# Antibody substitutions against a Lacticaseibacillus nasuensis DUF2922 protein

The site on the DUF2922 domain-containing protein from Lacticaseibacillus nasuensis posed a mixed chemical problem. A helix bearing both small nonpolar and charged side chains lay beside leucine-bearing strands, so a binder had to cover hydrocarbon without stranding charges away from water.

The target, possibly one domain of the protein: MQTLQLIFTDTNGGRRVLSLARAEAPDADVIRQAMQAIADTKLFKKDDNVIYATPVAANGVVTETHALYLA

The starting antibody Fv: VH: QVQLQQSGAEVKKPGESLKISCEASGYDLTYLRIGWVRQMPGKGLEWMGIIYIGDSDTRYSPPFQGQVTITADRSITTAYLEWSSLKASDTAMYYCARHPPDGGKGDSDPWGQGTLVTVSS VL: DIQMTQSPDSLAVSLGERATINCESSQTLRFLNGLVNALAWYQQKPGQPPKLLISWATLRASGVPDRFSGSGSGTSFTLTISSLQAEDVAVYYCQQFNSYPYTFGQGTRLEIK

Predicted complex (target, then binder):
Amino acid sequence: MQTLQLIFTDTNGGRRVLSLARAEAPDADVIRQAMQAIADTKLFKKDDNVIYATPVAANGVVTETHALYLA
Amino acid sequence: QVQLQQSGAEVKKPGESLKISCEASGYDLTYLRIGWVRQMPGKGLEWMGIIYIGDSDTRYSPPFQGQVTITADRSITTAYLEWSSLKASDTAMYYCARHPPDGGKGDSDPWGQGTLVTVSS
Amino acid sequence: DIQMTQSPDSLAVSLGERATINCESSQTLRFLNGLVNALAWYQQKPGQPPKLLISWATLRASGVPDRFSGSGSGTSFTLTISSLQAEDVAVYYCQQFNSYPYTFGQGTRLEIK
């Protein structure tokens, strides 16, 4: 199970992470353009602060569990 | 921004080979993907396939698989569309375009000017 | 493959009036859990290459007049020209870029009534 992390800077310079569970990771260029599209909408605001304002990075996160003991 | 310059119009006979080109120029071509689009006379747009310039990873629309070959030369940032044996039904306008479309505020020009290919006896 | 169907095939609209063109996809174009939709609109005037009007369903491309707007999500999308100008006579195409092959709609011819 993979989580896609999309990292933005808000308009106040704060770091914002948008996590999408069970997302398939598309091509890096497509992710980059989609993040820019999200930013360009300016629809994700709190007060006057645009939350997803500037794309920074996208990560695929995989968590592995290694069972050491099972009753 | 990316600018796309296509090779000139071609007049060919059935059975001849042809290779037309789409040269990209502009800033940051690292992730450039070039799609090819056919427009037959009086008809709509048909997506033919796409190539990533960086490693030549290529995908075709099913009707064009095996009918044309899309290649690239990374050293001159150029994509090619090639026929080994032209048919009269290949008569069309052929466009290259940056894919996926990018309408950003950086004066992007996602389409080449087109290459008219005429195939007749 | 995702099939793209435009409606109408052609329309005539009086200068200054609203023109509406619809595009339906056979599968969802929702991308990144629906935060955006992978659909573009193009304008093609006679003798010219297509020109991008709208990307990601709603985002007006650089240099495109404000009278052009895109809306919709999922499988149903609309291009709206709020006040038709003479230079808007063209064929309009939608294109999905959610999955290969990046199919086009069949086109909608717009004329002045």

All structures and effects on binding came from computational prediction, and none was measured. Numbering is sequential along each chain shown and follows no antibody scheme. Each mutant was compared with the parent sequence, the best design up to that point.

## Heavy R33->Y / heavy P100->S

Heavy R33->Y in CDR-H1 with heavy P100->S in CDR-H3 was predicted to be damaging. The pair removed a positive charge and a backbone constraint. Neither the starting design nor the mutant could be placed reliably on the target, so contacts offered no explanation.

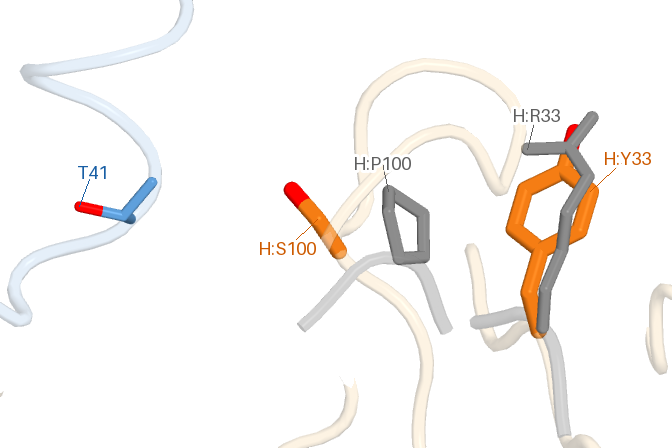
Heavy R33->Y / heavy P100->S near target T41, with the old binder laid onto the new pose, old side chains gray, new ones orange and target residues blue. Throughout, dashed lines are the polar contacts of just the one model drawn; the discussion ignores those that don't recur across predictions.

## Light W56->Y

The predicted effect of light W56->Y in CDR-L2 was negative. Tyrosine offers a smaller ring system than tryptophan, but with the binding geometry unresolved, lost surface was only a possible cause.

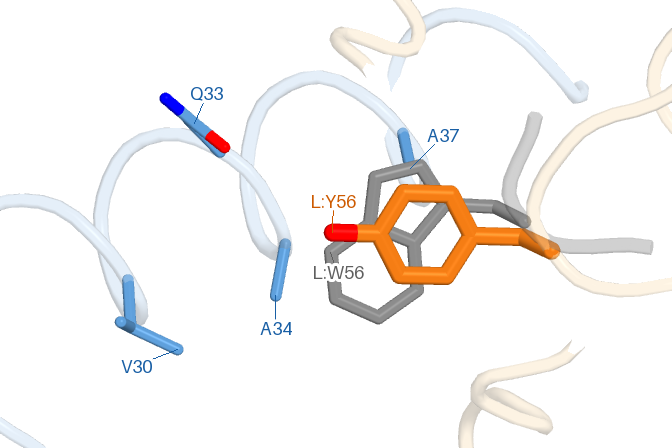
Light W56->Y with target V30, Q33, A34 and A37.

## Heavy Y31->V / light W56->L

A mutant combining heavy Y31->V in CDR-H1 with light W56->L was predicted to bind worse. Both aromatic side chains became smaller aliphatic ones. The complex remained uncertain, and the loss could not be assigned to either.

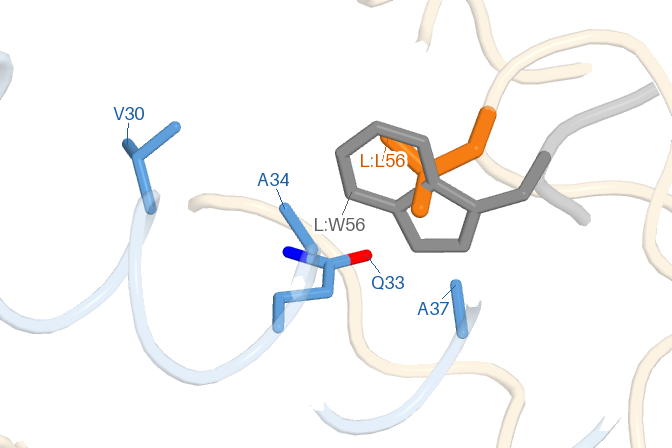
Light W56->L with target V30, Q33, A34 and A37.

## Light L32->F / light L59->D

Light L32->F in CDR-L1 and light L59->D in CDR-L2 together had a negative predicted effect. One leucine became aromatic and the other acidic, with no dependable placement to show what either touched.

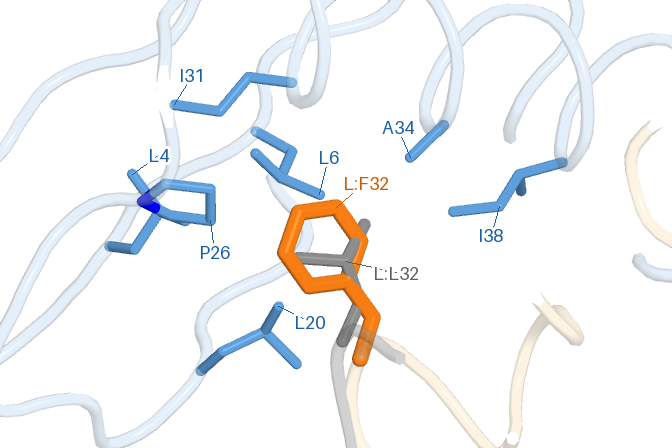
Light L32->F among target L4, L6, L20, P26, I31, A34 and I38.

## Heavy Y31->P

Heavy Y31->P was predicted to be tolerated, leaving binding about unchanged. This suggested that the tyrosine ring contributed little while the antibody lacked a settled orientation. The starting design remained the parent sequence.

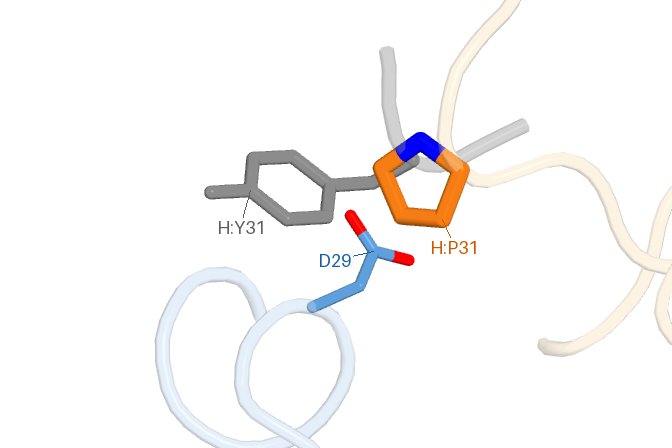
Heavy Y31->P beside target D29.

## Heavy P100->M / light L32->Y

Predicted binding was worse with heavy P100->M and light L32->Y. A flexible side chain replaced a CDR-H3 proline and a phenol entered CDR-L1, but the modelled complex was too uncertain to supply a reason.

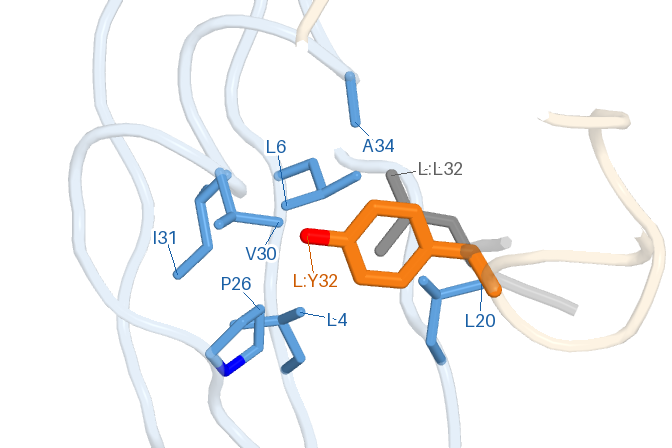
Light L32->Y among target L4, L6, L20, P26, V30, I31 and A34.

## Heavy H99->F / light L35->Y

Heavy H99->F with light L35->Y was predicted to be advantageous, and this mutant became the parent sequence. The antibody now took a well-defined position. Light Y35 in CDR-L1 lay against target L18 and L20 on a strand, I38 on the helix and F44 in a loop.

A broad aromatic ring plausibly suited this nonpolar cluster. Heavy F99 in CDR-H3 made no consistent target contact, but it could have shaped its loop, so the gain belonged to the pair.

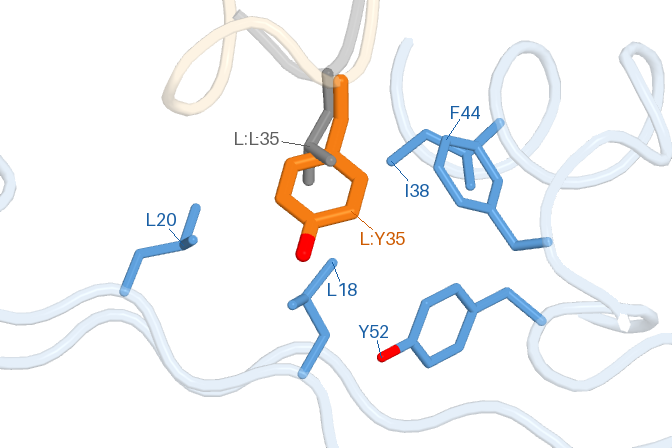
Light L35->Y with target L18, L20, I38, F44 and Y52.

## Heavy R33->Y / light F31->W

Heavy R33->Y with light F31->W was predicted to be severely damaging. In the parent sequence, heavy R33 formed salt bridges with target D27 and D29, while light F31 rested on target P26, V30 and A34. The mutant lost its defined placement. Tyrosine could not replace the charge pairing, and tryptophan may have been too bulky, although neither explanation was isolated.

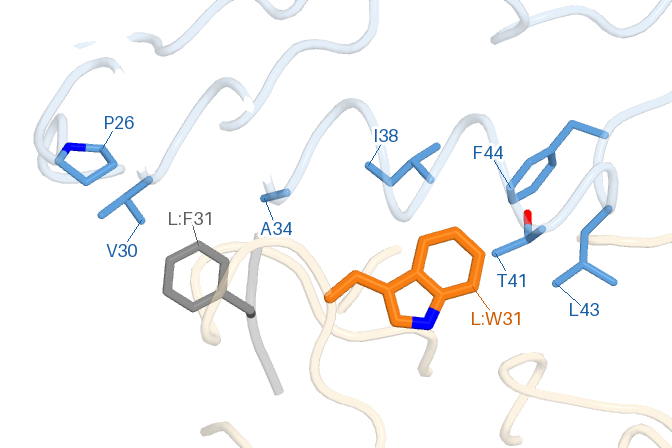
Light F31->W with target P26, V30, A34, I38, T41, L43 and F44.

## Heavy Y31->E / light L59->F

The predicted effect of heavy Y31->E with light L59->F was strongly negative. Heavy Y31 had covered target A28 and D29 at the start of the helix, and light L59 had met A37, D40 and T41 at its other end. No reliable arrangement survived. Glutamate may have been repelled by target D29, or the rigid phenyl ring may have fitted less well than leucine.

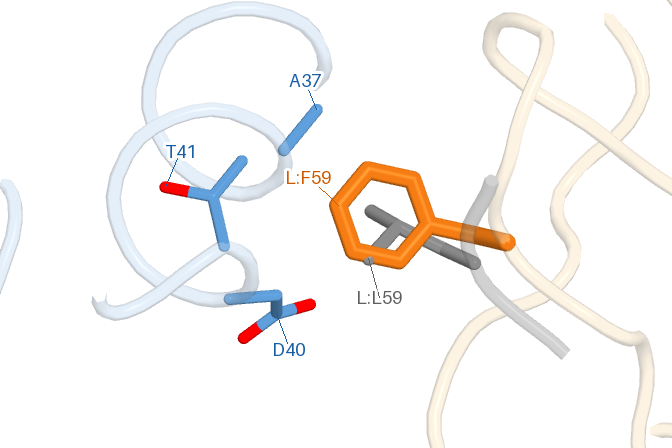
Light L59->F beside target A37, D40 and T41.

## Heavy P101->H

With heavy P101->H in CDR-H3, the antibody was predicted to bind better, and the substitution was carried forward. Histidine, like proline, only grazed target Q33. The new contacts lay elsewhere: heavy R98 formed a salt bridge with target D29, heavy P100 a backbone hydrogen bond to target Q33, and light Y100 a hydrogen bond to target D27. Replacing the second of two adjacent prolines probably let the loop settle more favorably against the helix.

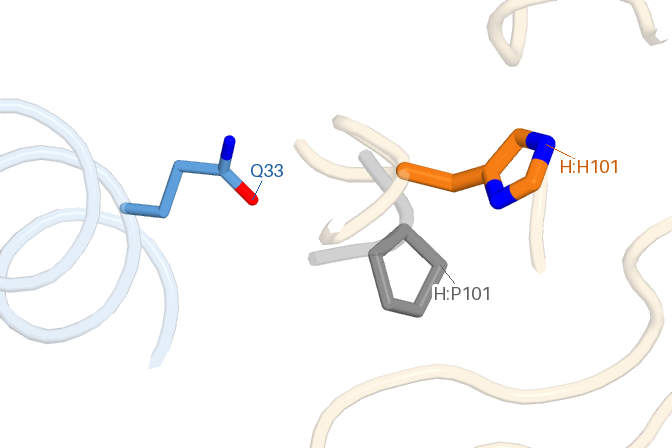
Heavy P101->H beside target Q33.

## Heavy Y31->N / heavy H101->P

Heavy Y31->N with the reversion heavy H101->P was predicted to bind far worse. Asparagine only brushed target D29, whereas tyrosine had covered A28 and D29. Heavy position 101 stayed marginal to target Q33, yet the hydrogen bonds from heavy P100 and light Y100 disappeared. That fitted an indirect penalty from proline, possibly compounded by reduced contact at heavy position 31.

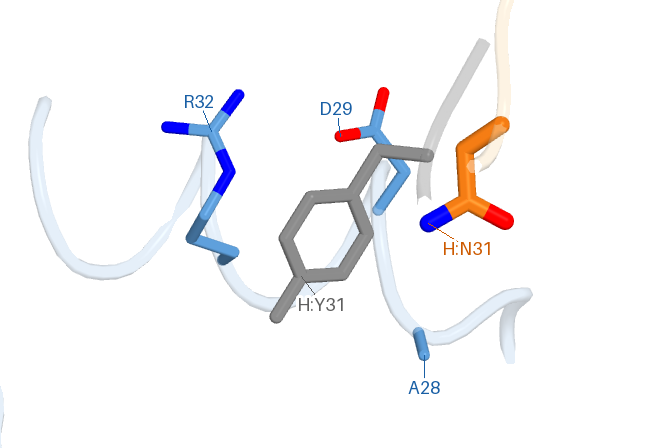
Heavy Y31->N with target A28, D29 and R32.

## Heavy Y31->L / heavy Y52->R

Heavy Y31->L and heavy Y52->R had a positive predicted effect, and both entered the parent sequence. Leucine preserved the contact with target A28 and D29. In CDR-H2, heavy Y52 had lacked a stable partner, whereas arginine reached target D27 to form a salt bridge.

The hydrogen bond from light Y100 to that aspartate was lost. Exchanging it for a charge pair was a plausible source of the gain, though leucine may also have contributed.

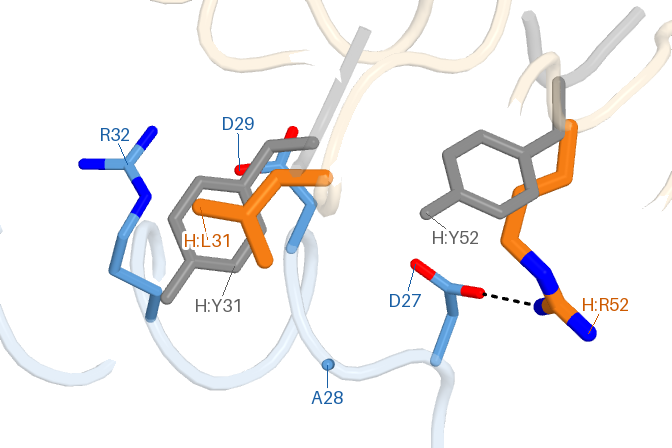
Heavy Y31->L / heavy Y52->R with target D27, A28, D29 and R32.

## Heavy L31->R / light Y35->L

Heavy L31->R with light Y35->L was predicted to be highly damaging. The arginine gave up target A28 and D29 for a glancing contact with the like-charged target R32. Light L35 retained target I38 but no longer reached L18 or F44.

Heavy R33 and R52 also lost their salt bridges to target D27, and a new hydrogen bond from light N33 to the backbone of target A21 evidently did not compensate. Changes across both chains suggested that the antibody had shifted.

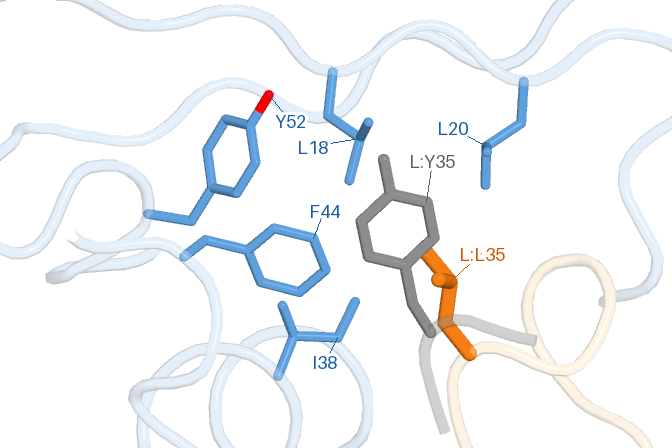
Light Y35->L with target L18, L20, I38, F44 and Y52.

## Heavy R33->N / light V36->M

Much worse binding was predicted for heavy R33->N with light V36->M. Heavy R33 had lain against target D27 and paired with its charge, while light V36 had fitted against target A37 and I38. The mutant could not be positioned with confidence. Short, neutral asparagine could not keep the salt bridge, and methionine may have crowded the helix.

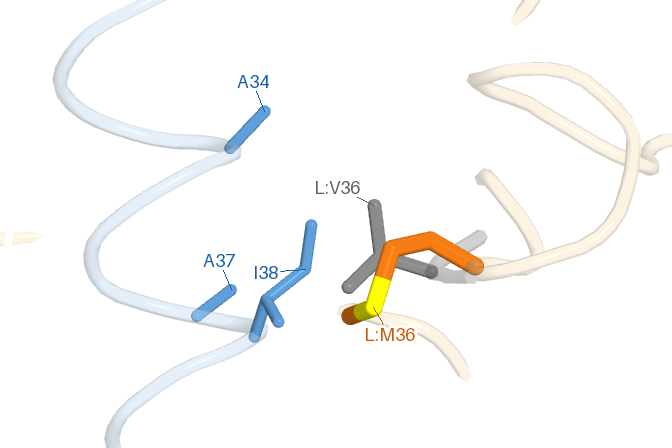
Light V36->M beside target A34, A37 and I38.

## Heavy G54->S / light L32->F

Heavy G54->S with light L32->F was predicted to be advantageous, and both were kept. Light L32 had touched target L6 and L20. Phenylalanine added L4, P26, I31 and A34, spanning strands and helix, while light Y35 gained contact with target Y52. Heavy position 54 engaged the target consistently as neither glycine nor serine.

Fuller occupation of a nonpolar hollow was the likeliest explanation, although serine's role was not isolated. Light L32->F had earlier appeared in an unfavorable mutant, perhaps because of the accompanying light L59->D or the still unsettled interface.

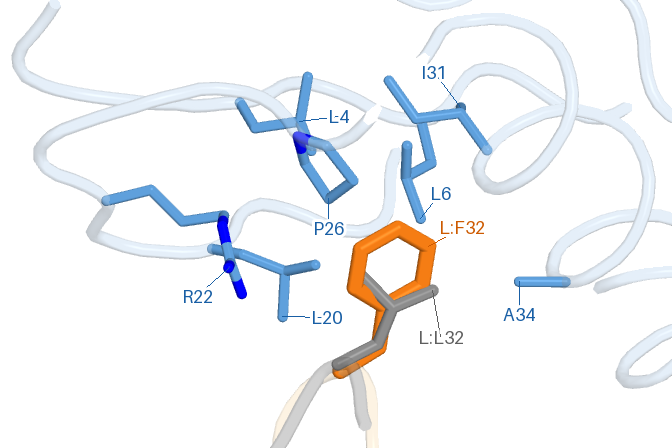
Light L32->F among target L4, L6, L20, R22, P26, I31 and A34.

## Light F32->R / light W56->V

For light F32->R with light W56->V, the predicted effect was sharply negative. Light F32 had occupied the nonpolar hollow, and light W56 had lain across target Q33, A34 and A37. The mutant had no dependable binding orientation. Burying arginine among leucines would probably be costly, and valine offered much less surface than tryptophan.

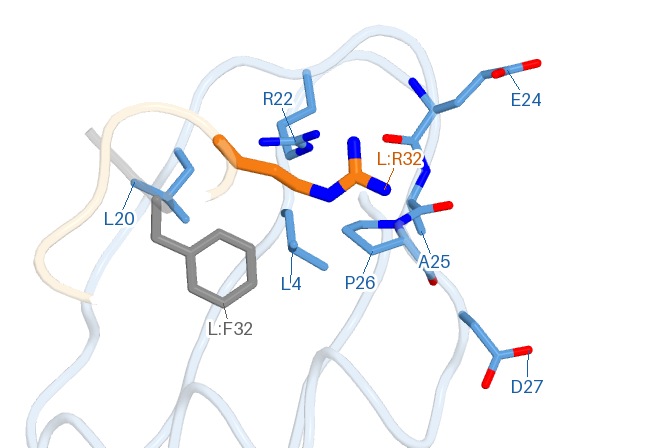
Light F32->R, with the mutant laid onto the earlier design's pose, near target L4, L20, R22, E24, A25, P26 and D27.

## The resulting design and what the predictions favored

The best design came from the heavy G54->S / light L32->F mutant. It also carried heavy Y31->L / Y52->R / H99->F / P101->H and light L35->Y. It was predicted to bind far better than the starting design, with a confidently modelled interface.

Its sequence: VH: QVQLQQSGAEVKKPGESLKISCEASGYDLTLLRIGWVRQMPGKGLEWMGIIRISDSDTRYSPPFQGQVTITADRSITTAYLEWSSLKASDTAMYYCARFPHDGGKGDSDPWGQGTLVTVSS VL: DIQMTQSPDSLAVSLGERATINCESSQTLRFFNGYVNALAWYQQKPGQPPKLLISWATLRASGVPDRFSGSGSGTSFTLTISSLQAEDVAVYYCQQFNSYPYTFGQGTRLEIK

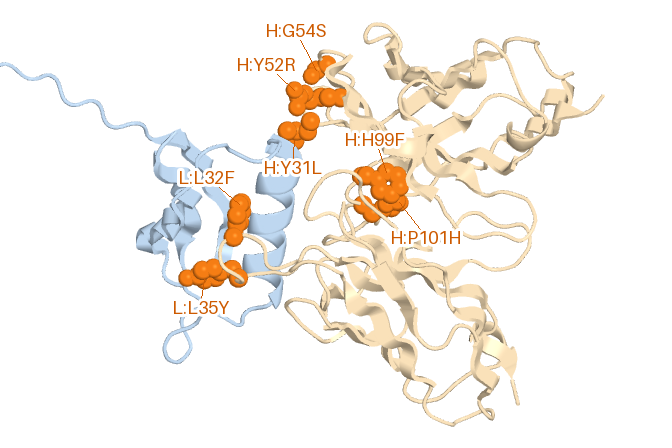
The whole final complex, with the target pale blue, the binder pale orange and side chains that differ from the start as orange spheres.

On the light chain, the predictions favored aromatic side chains over the target's nonpolar surface: F32 between strands and helix, Y35 against target L18, I38, F44 and Y52, and F31 and W56 along the helix. The aliphatic light V36 and L59 flanked target A37, and light N33 met target L20.

On the heavy chain, they favored complementary charges, with R33 and R52 at target D27 and R98 at target D29. Heavy D102 paired with target R32 and heavy K105 with target D40, though neither was varied. Heavy R98 and K105 also sat near like charges, target R32 and K42 respectively. Leucine at heavy position 31 maintained contact with the start of the helix, and histidine was preferred over proline at heavy position 101, the only gain traced to a single substitution.

The warnings came mostly from paired substitutions and were therefore less certain individually. The predictions argued against removing the charge at heavy 33, placing charge at heavy 31 or light 32, shrinking the aromatics at light 35 and 56, and enlarging light 31, 36 or 59.